Biochemist: Which surface of the target, a bacterial HicB-like antitoxin domain, does this nanobody cover?

The target: MERTYIGLIHKEPNSDYGVSFPDFPGCITAGDTLERARTMAAEALAIHIEGMASSGLEIPKPSSADAVVAHPDACDAIALVVVKALPEYAELQESP

The starting nanobody: EVQLVESGGGLVQAGGSLRLSCVASGITLSDRFLAWYRQPPGNERDWVATIGGGWTFYADSVKGRFTVSRDNAKNTLYLQMNSLEPEDTATYYCWDQFLSIWGQGTLVTVSS

This is the structural model for those sequences.
Amino acid sequence: MERTYIGLIHKEPNSDYGVSFPDFPGCITAGDTLERARTMAAEALAIHIEGMASSGLEIPKPSSADAVVAHPDACDAIALVVVKALPEYAELQESP
Amino acid sequence: EVQLVESGGGLVQAGGSLRLSCVASGITLSDRFLAWYRQPPGNERDWVATIGGGWTFYADSVKGRFTVSRDNAKNTLYLQMNSLEPEDTATYYCWDQFLSIWGQGTLVTVSS
């Protein structure tokens, strides 16, 4: 069954668009544009999940939107990215 | 052959400081996402800190005490660890996310 994880996007004047995933400590990436950051988030999540699975680690269940918003890092986020985890574990979910 | 080699570990008293180094060969560390992980005795590896894209990120347990940095001229990643606590005892690894490679690790033991 498809799982959907939420990433937090941050930006400072002298940084790329940074992405972190509350459900995956250490799954962090960035892009030099918002669009690139969303693409990199999907790739980074897929690589992170593949590494956990190959090491026999359990993949966390997605946090609810409420839990993500309550996360300390969310207060500085400028945007969210929603990433689907299918058998291939990395499909960026587009929202209307 | 790409290699990451950690050093700087040792025995330190609680409240003390250490600086860990990770020297890379076979790749240039600039513009990469690089991380420190640690594995406490008998436990799984835990993420500690990441540097990349003009950002530094830290696990909650080390915020304010640890600082990740890199020196591109020396092709070296650093972890400055201050106010060390016994629960910081672990083998520390550097890691390149894109290539999915690990160093051999350096042991840090914090005594009370």

Structural biologist: It covers the strands carrying target His10, Gly18 and Ile28 to Ala30, plus neighbouring loops. Numbering runs sequentially along each chain, without an antibody scheme. The structures and effects we discuss all come from computation, with nothing measured experimentally.

Biochemist: Are Gly53→Ala and Gly54→Arg, together in CDR2, favourable or unfavourable for binding?

Structural biologist: Strongly unfavourable, by prediction. Gly53 shares a backbone hydrogen bond with target Asp16, and Gly54 grazes target Ser15. The mutant has no reliable placement; added side chains may crowd this loop, though neither mutation is isolated.

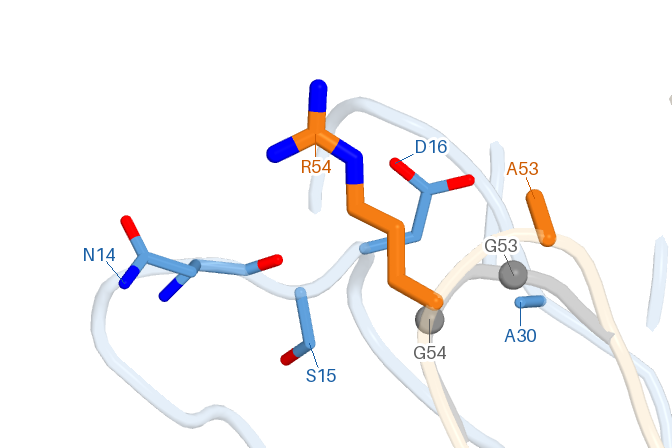
Gly53→Ala and Gly54→Arg laid onto the earlier pose near target Ser15 and Asp16, with old side chains gray, new ones orange and target residues blue. Dashes in these pictures mark polar contacts in a single prediction; the text counts only contacts that most of the models share.

Biochemist: How does Phe57→Trp, also in CDR2, bind compared with the starting design?

Structural biologist: More tightly, in the model, making it the best design so far. Phenylalanine rests on target Ile28, while tryptophan also reaches Gly18 and Ser20. Glycine leaves the strand exposed, which probably suits a broad, flat ring.

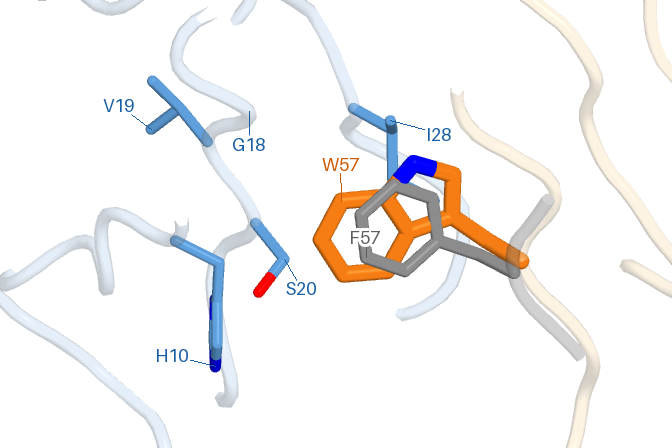
Phe57→Trp beside target Gly18, Ser20 and Ile28.

Biochemist: Does Thr50→Gln raise, lower or preserve binding?

Structural biologist: It lowers predicted binding sharply. This CDR2 threonine lies against target Ile28, and a longer, polar glutamine may fit poorly there, though the mutant's position is uncertain.

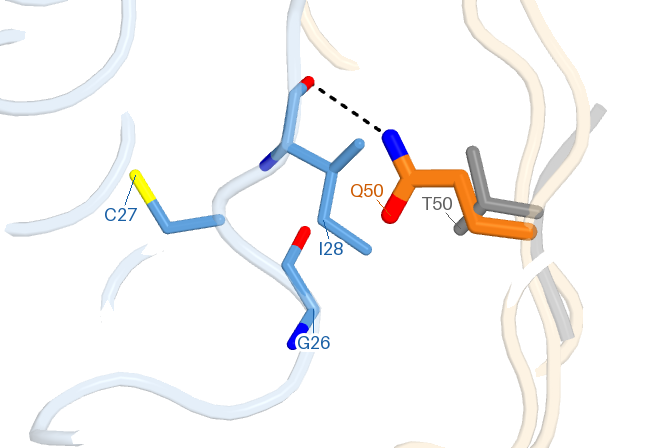
Thr50→Gln near target Gly26, Cys27 and Ile28.

Biochemist: Does a mutant with Trp57→Leu and Phe98→Trp gain or lose affinity?

Structural biologist: It is expected to lose affinity. It gives up the ring covering target Gly18, Ser20 and Ile28, and enlarges a CDR3 residue that only brushes Glu43. No dependable arrangement emerges, and either mutation could be responsible.

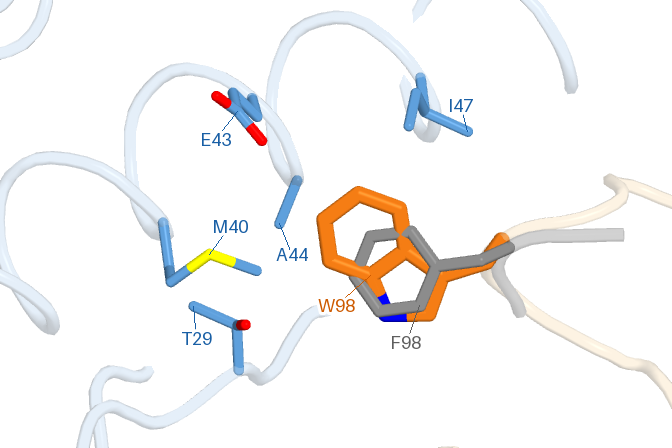
Phe98→Trp near target Met40, Glu43 and Ala44.

Biochemist: Would Phe33→Leu, in CDR1, bind less or more avidly than the best design so far?

Structural biologist: More avidly, as computed, so it carries forward alongside Trp57. Phenylalanine spans target Ile28, Thr29 and Ala30; leucine keeps Thr29, while binder Phe98 now meets target Met40. The smaller side chain may let its neighbours settle differently.

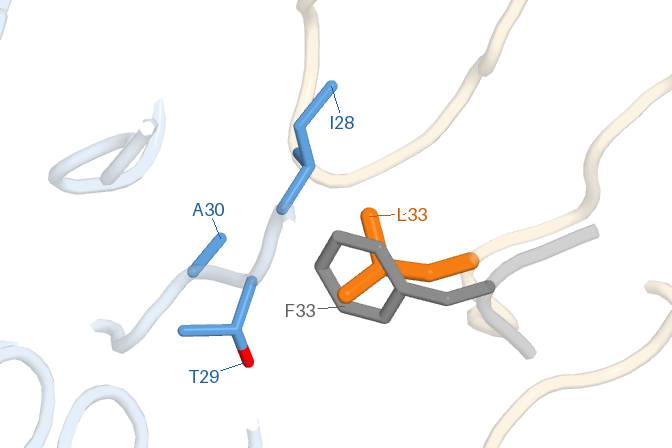
Phe33→Leu beside target Ile28, Thr29 and Ala30.

Biochemist: Is the reversal Trp57→Phe favourable on that background?

Structural biologist: It is predicted to be very unfavourable. The smaller ring keeps target Ile28 but releases Gly18, and binder Glu44 leaves target Leu57. Tryptophan's reach seems to matter.

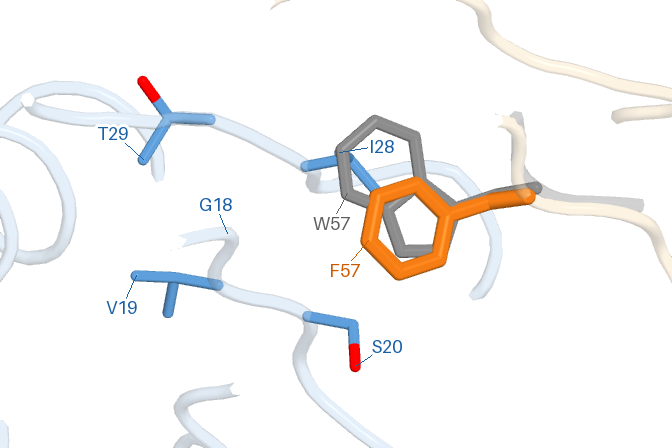
Trp57→Phe near target Gly18, Ser20 and Ile28.

Biochemist: How does Gly53→His with Gln97→Trp compare with the best design so far?

Structural biologist: Its modelled binding is much weaker. Histidine keeps the backbone bond to target Asp16, leans on Ser15 and Asp16, and hydrogen-bonds to the Asn14 backbone, but binder Trp55 loses its packing against Ser15. In CDR3, Trp97 trades glutamine's bond to the target Ile28 backbone for contact with Met40 and Ala44.

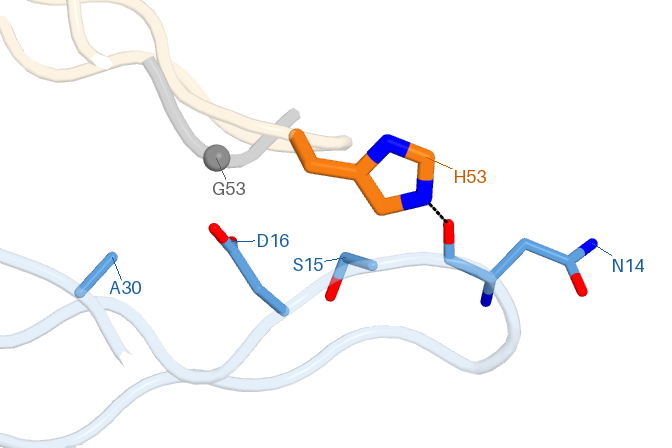
Gly53→His beside target Asn14, Ser15 and Asp16.

Biochemist: What does Gly53→His alone do to binding?

Structural biologist: It lowers it greatly, the prediction says, even with Gln97 intact. Histidine makes the same new contacts and binder Leu33 reaches target Ile28, yet Trp55 again loses its packing against target Ser15. The two rings may compete for that loop.

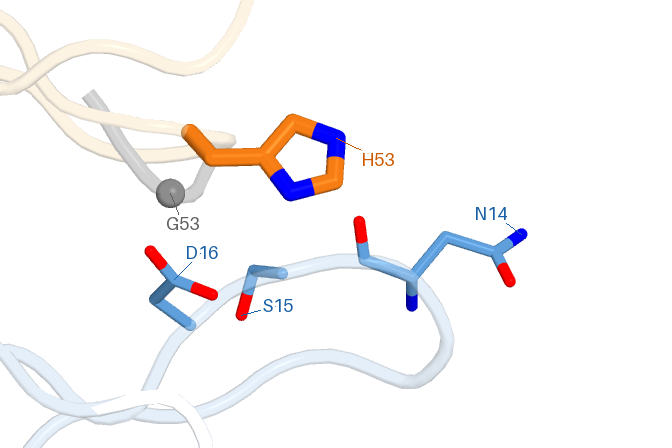
Gly53→His near target Asn14, Ser15 and Asp16, with the old binder laid onto the new pose.

Biochemist: Does Gly53→His with Trp55→Leu gain or lose affinity?

Structural biologist: It gains a great deal of predicted affinity and becomes the best design so far. Trp55 lies across target His10, Lys11, Glu12, Ser15 and Gly18, hydrogen-bonding to Ser15 and the Asp16 backbone. Leucine keeps only His10 and Glu12, while His53 engages Asn14 through Asp16. The smaller neighbour plausibly makes room for histidine, although Leu55 is never assessed without it.

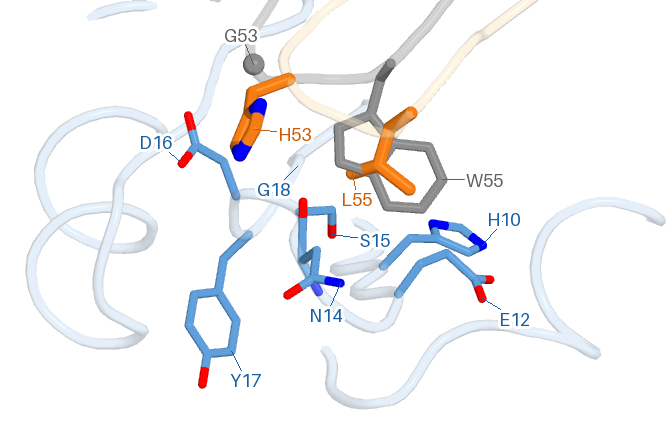
Trp55→Leu and Gly53→His near target His10, Glu12 and Asn14 to Asp16.

Biochemist: Would Leu55→Asp bind less or more avidly?

Structural biologist: Far less avidly, by prediction, with no trustworthy geometry. Leucine touches target His10 and Glu12; aspartate probably sacrifices that nonpolar contact while bringing negative charge near Glu12 and Asp16.

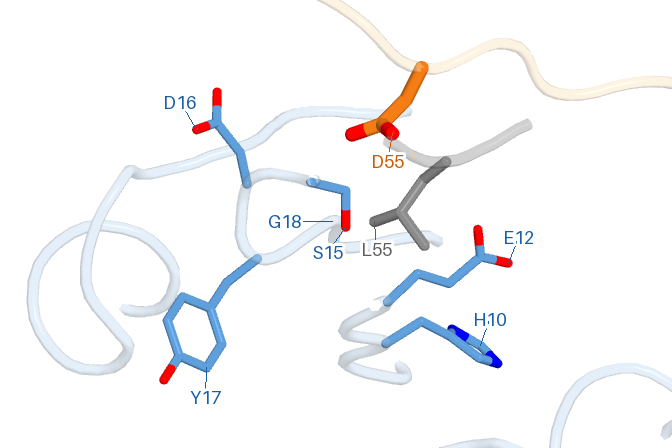
Leu55→Asp near target His10, Glu12 and Asp16.

Biochemist: Are Leu33→Ile and Gly54→Asn favourable together?

Structural biologist: They are computed to be highly unfavourable. Leu33 now contacts target Thr29 and Ala30, and Gly54 skims Glu12, Asn14 and Ser15. Isoleucine branches closer to the backbone and asparagine adds bulk, but without a credible complex I cannot separate their effects.

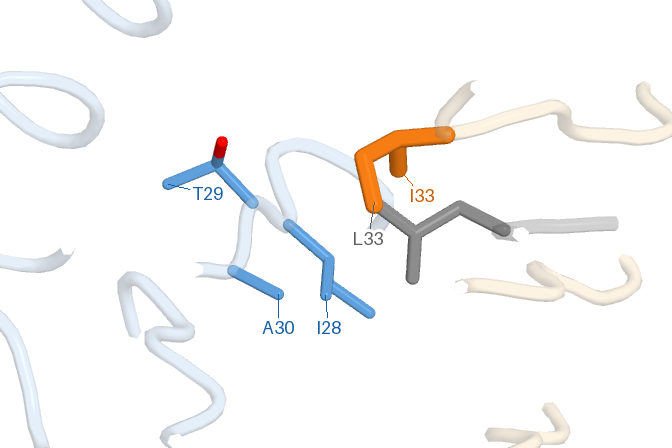
Leu33→Ile beside target Ile28, Thr29 and Ala30.

Biochemist: How does Leu33→Phe bind relative to the best design so far?

Structural biologist: About equally, in the model, so leucine stays. Phenylalanine adds target Ile28 to Thr29 and Ala30. Binder His53 trades target Asn14 and Ser15 for Ala30 and another bond to Asp16, while binder Asp60 approaches the like-charged target Asp73. These shifts may cancel, so leucine's earlier advantage appears to depend on context.

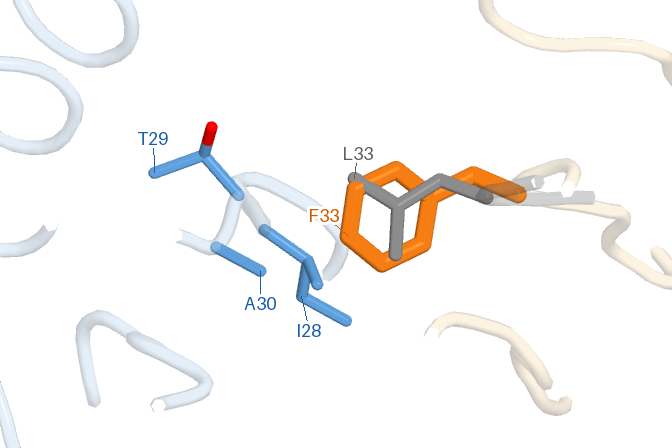
Leu33→Phe against target Ile28, Thr29 and Ala30.

Biochemist: Do Gly54→Thr and Trp57→Leu raise, lower or preserve binding?

Structural biologist: They lower expected binding severely, leaving no convincing placement. Threonine could crowd the target loop around Asn14, and leucine lacks the flat face that tryptophan lays over target Gly18 and Ile28. Either might suffice.

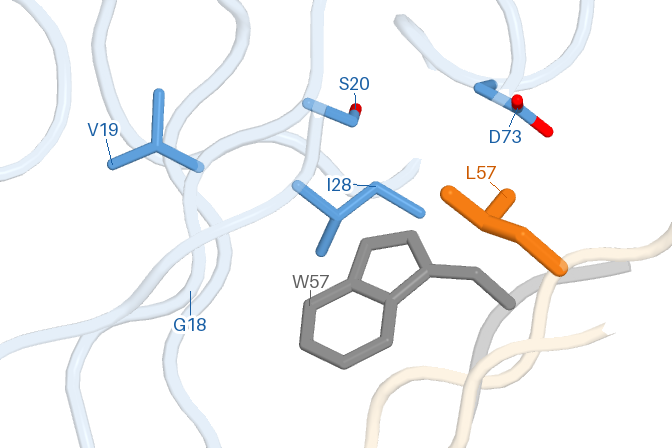
Trp57→Leu near target Gly18, Ser20 and Ile28.

Biochemist: Does Gly54→Phe alone gain or lose affinity?

Structural biologist: It loses heavily in predicted affinity, and how it would sit is unclear. Glycine's light touch on target Glu12, Asn14 and Ser15 need not mean spare room. It may also permit a backbone bend that other residues resist.

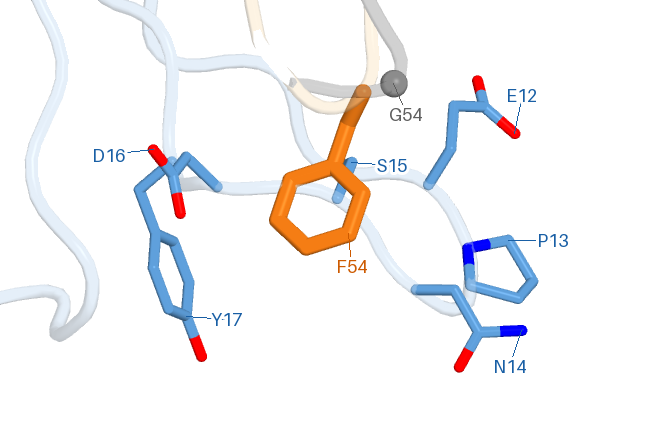
Gly54→Phe laid onto the earlier pose near target Glu12, Asn14 and Ser15.

Biochemist: Would Gly54→Leu bind less or more avidly than the best design so far?

Structural biologist: Much less avidly, as modelled, again without a settled position against that target loop. The difficulty evidently extends beyond aromatic rings.

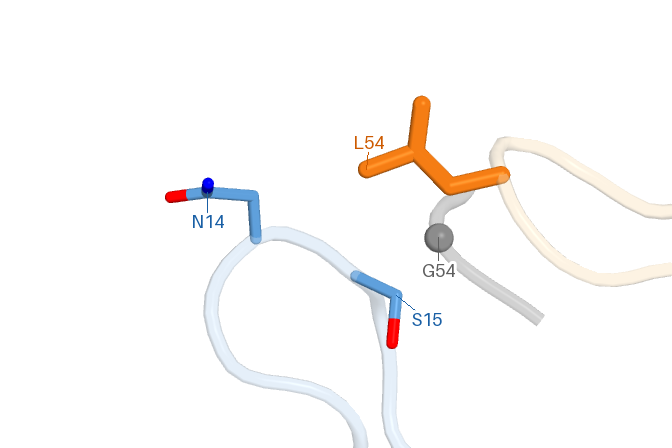
Gly54→Leu beside target Asn14 and Ser15.

Biochemist: Is Gly54→His with Leu55→Ser favourable or unfavourable?

Structural biologist: Very unfavourable, by prediction. His54 reaches target Asn14 and Ser15, but binder His53 loses Ser15 and its bonds to the Asn14 and Asp16 backbones. Serine makes no lasting contact where leucine meets target His10 and Glu12. Both mutations may contribute.

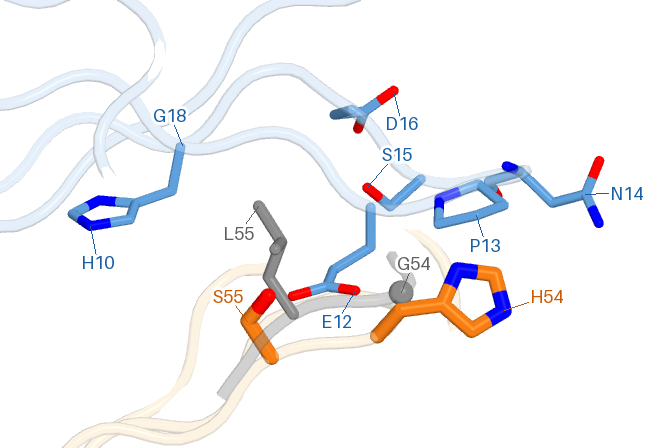
Gly54→His and Leu55→Ser near target His10, Glu12, Asn14 and Ser15.

Biochemist: How does Leu55→Phe compare with the best design so far?

Structural biologist: It is expected to bind more weakly. The ring leaves target His10 and Glu12 for Gly18, Ile28 and Ala30. Binder Trp57 picks up target His10 and Val19, but His53 loses its bond to the Asn14 backbone. As with tryptophan, an aromatic here seems a poor neighbour for His53.

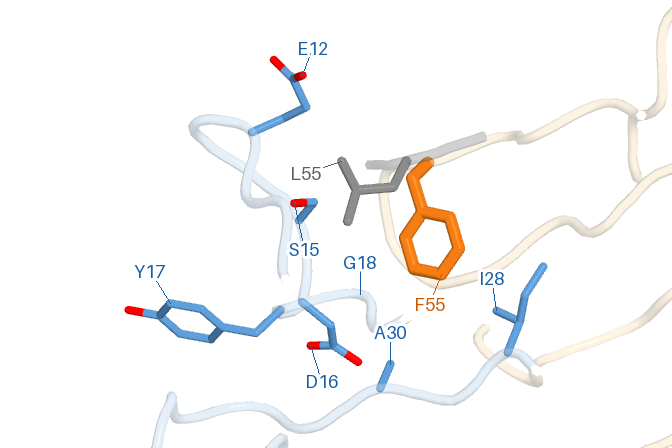
Leu55→Phe near target Glu12, Gly18, Ile28 and Ala30.

Biochemist: Does Trp57→Tyr raise, lower or preserve binding?

Structural biologist: It lowers computed binding steeply. Tyrosine keeps target Ile28 but swaps Gly18 for Ser20. Binder His53 lets go of target Asn14 and Ser15, and Gln97 loses its bond to the Ile28 backbone, suggesting that tryptophan helps seat the whole interface.

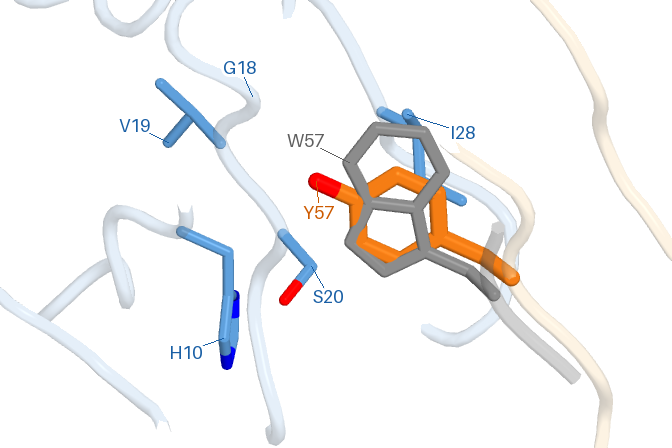
Trp57→Tyr near target Gly18, Ser20 and Ile28.

Biochemist: Does Leu55→Phe with Trp57→Phe gain or lose affinity?

Structural biologist: It loses much of its predicted affinity. Phe55 moves from target His10 and Glu12 to Gly18 and Ala30, while Phe57 covers Ser20 and Ile28. Sharing this surface between smaller rings apparently cannot replace the leucine and tryptophan pair.

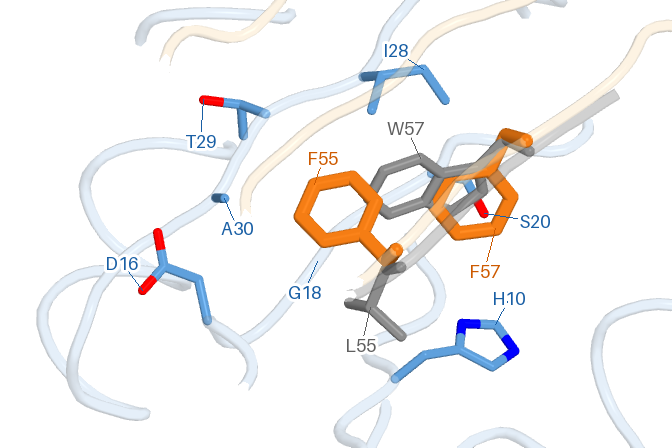
Leu55→Phe and Trp57→Phe near target Gly18, Ser20, Ile28 and Ala30.

Biochemist: Which design comes out best overall?

Structural biologist: The one carrying Phe33→Leu, Gly53→His, Trp55→Leu and Phe57→Trp. It is predicted to bind far better than the start, with a confidently modelled interface.

Its sequence: EVQLVESGGGLVQAGGSLRLSCVASGITLSDRLLAWYRQPPGNERDWVATIGHGLTWYADSVKGRFTVSRDNAKNTLYLQMNSLEPEDTATYYCWDQFLSIWGQGTLVTVSS

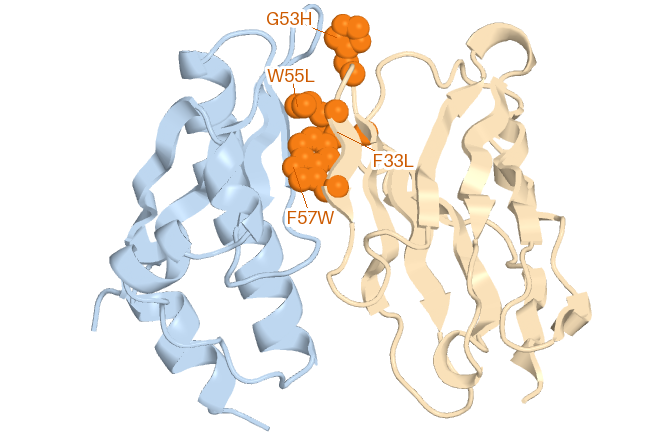
The final complex, target pale blue and binder pale orange, with side chains that differ from the start as orange spheres.

Biochemist: What does this target want from a binder?

Structural biologist: The predictions favour surrounding target Ile28 with binder Trp47, compact Thr50 and broad Trp57, which also covers target Gly18. Binder Gln97 hydrogen-bonds to the Ile28 backbone and Lys63 forms a salt bridge with target Asp73, though neither is probed alone. At binder position 33, leucine or phenylalanine suits target Thr29 and Ala30.

They also favour His53 against the target loop from Asn14 to Asp16, provided it has a moderate, nonpolar neighbour: Leu55, touching target His10 and Glu12. They argue against replacing binder Gly54, shrinking Trp57, placing glutamine at 50, or pairing His53 with an aromatic or acidic residue at 55. Extra contacts seem to help only when neighbouring residues can accommodate them.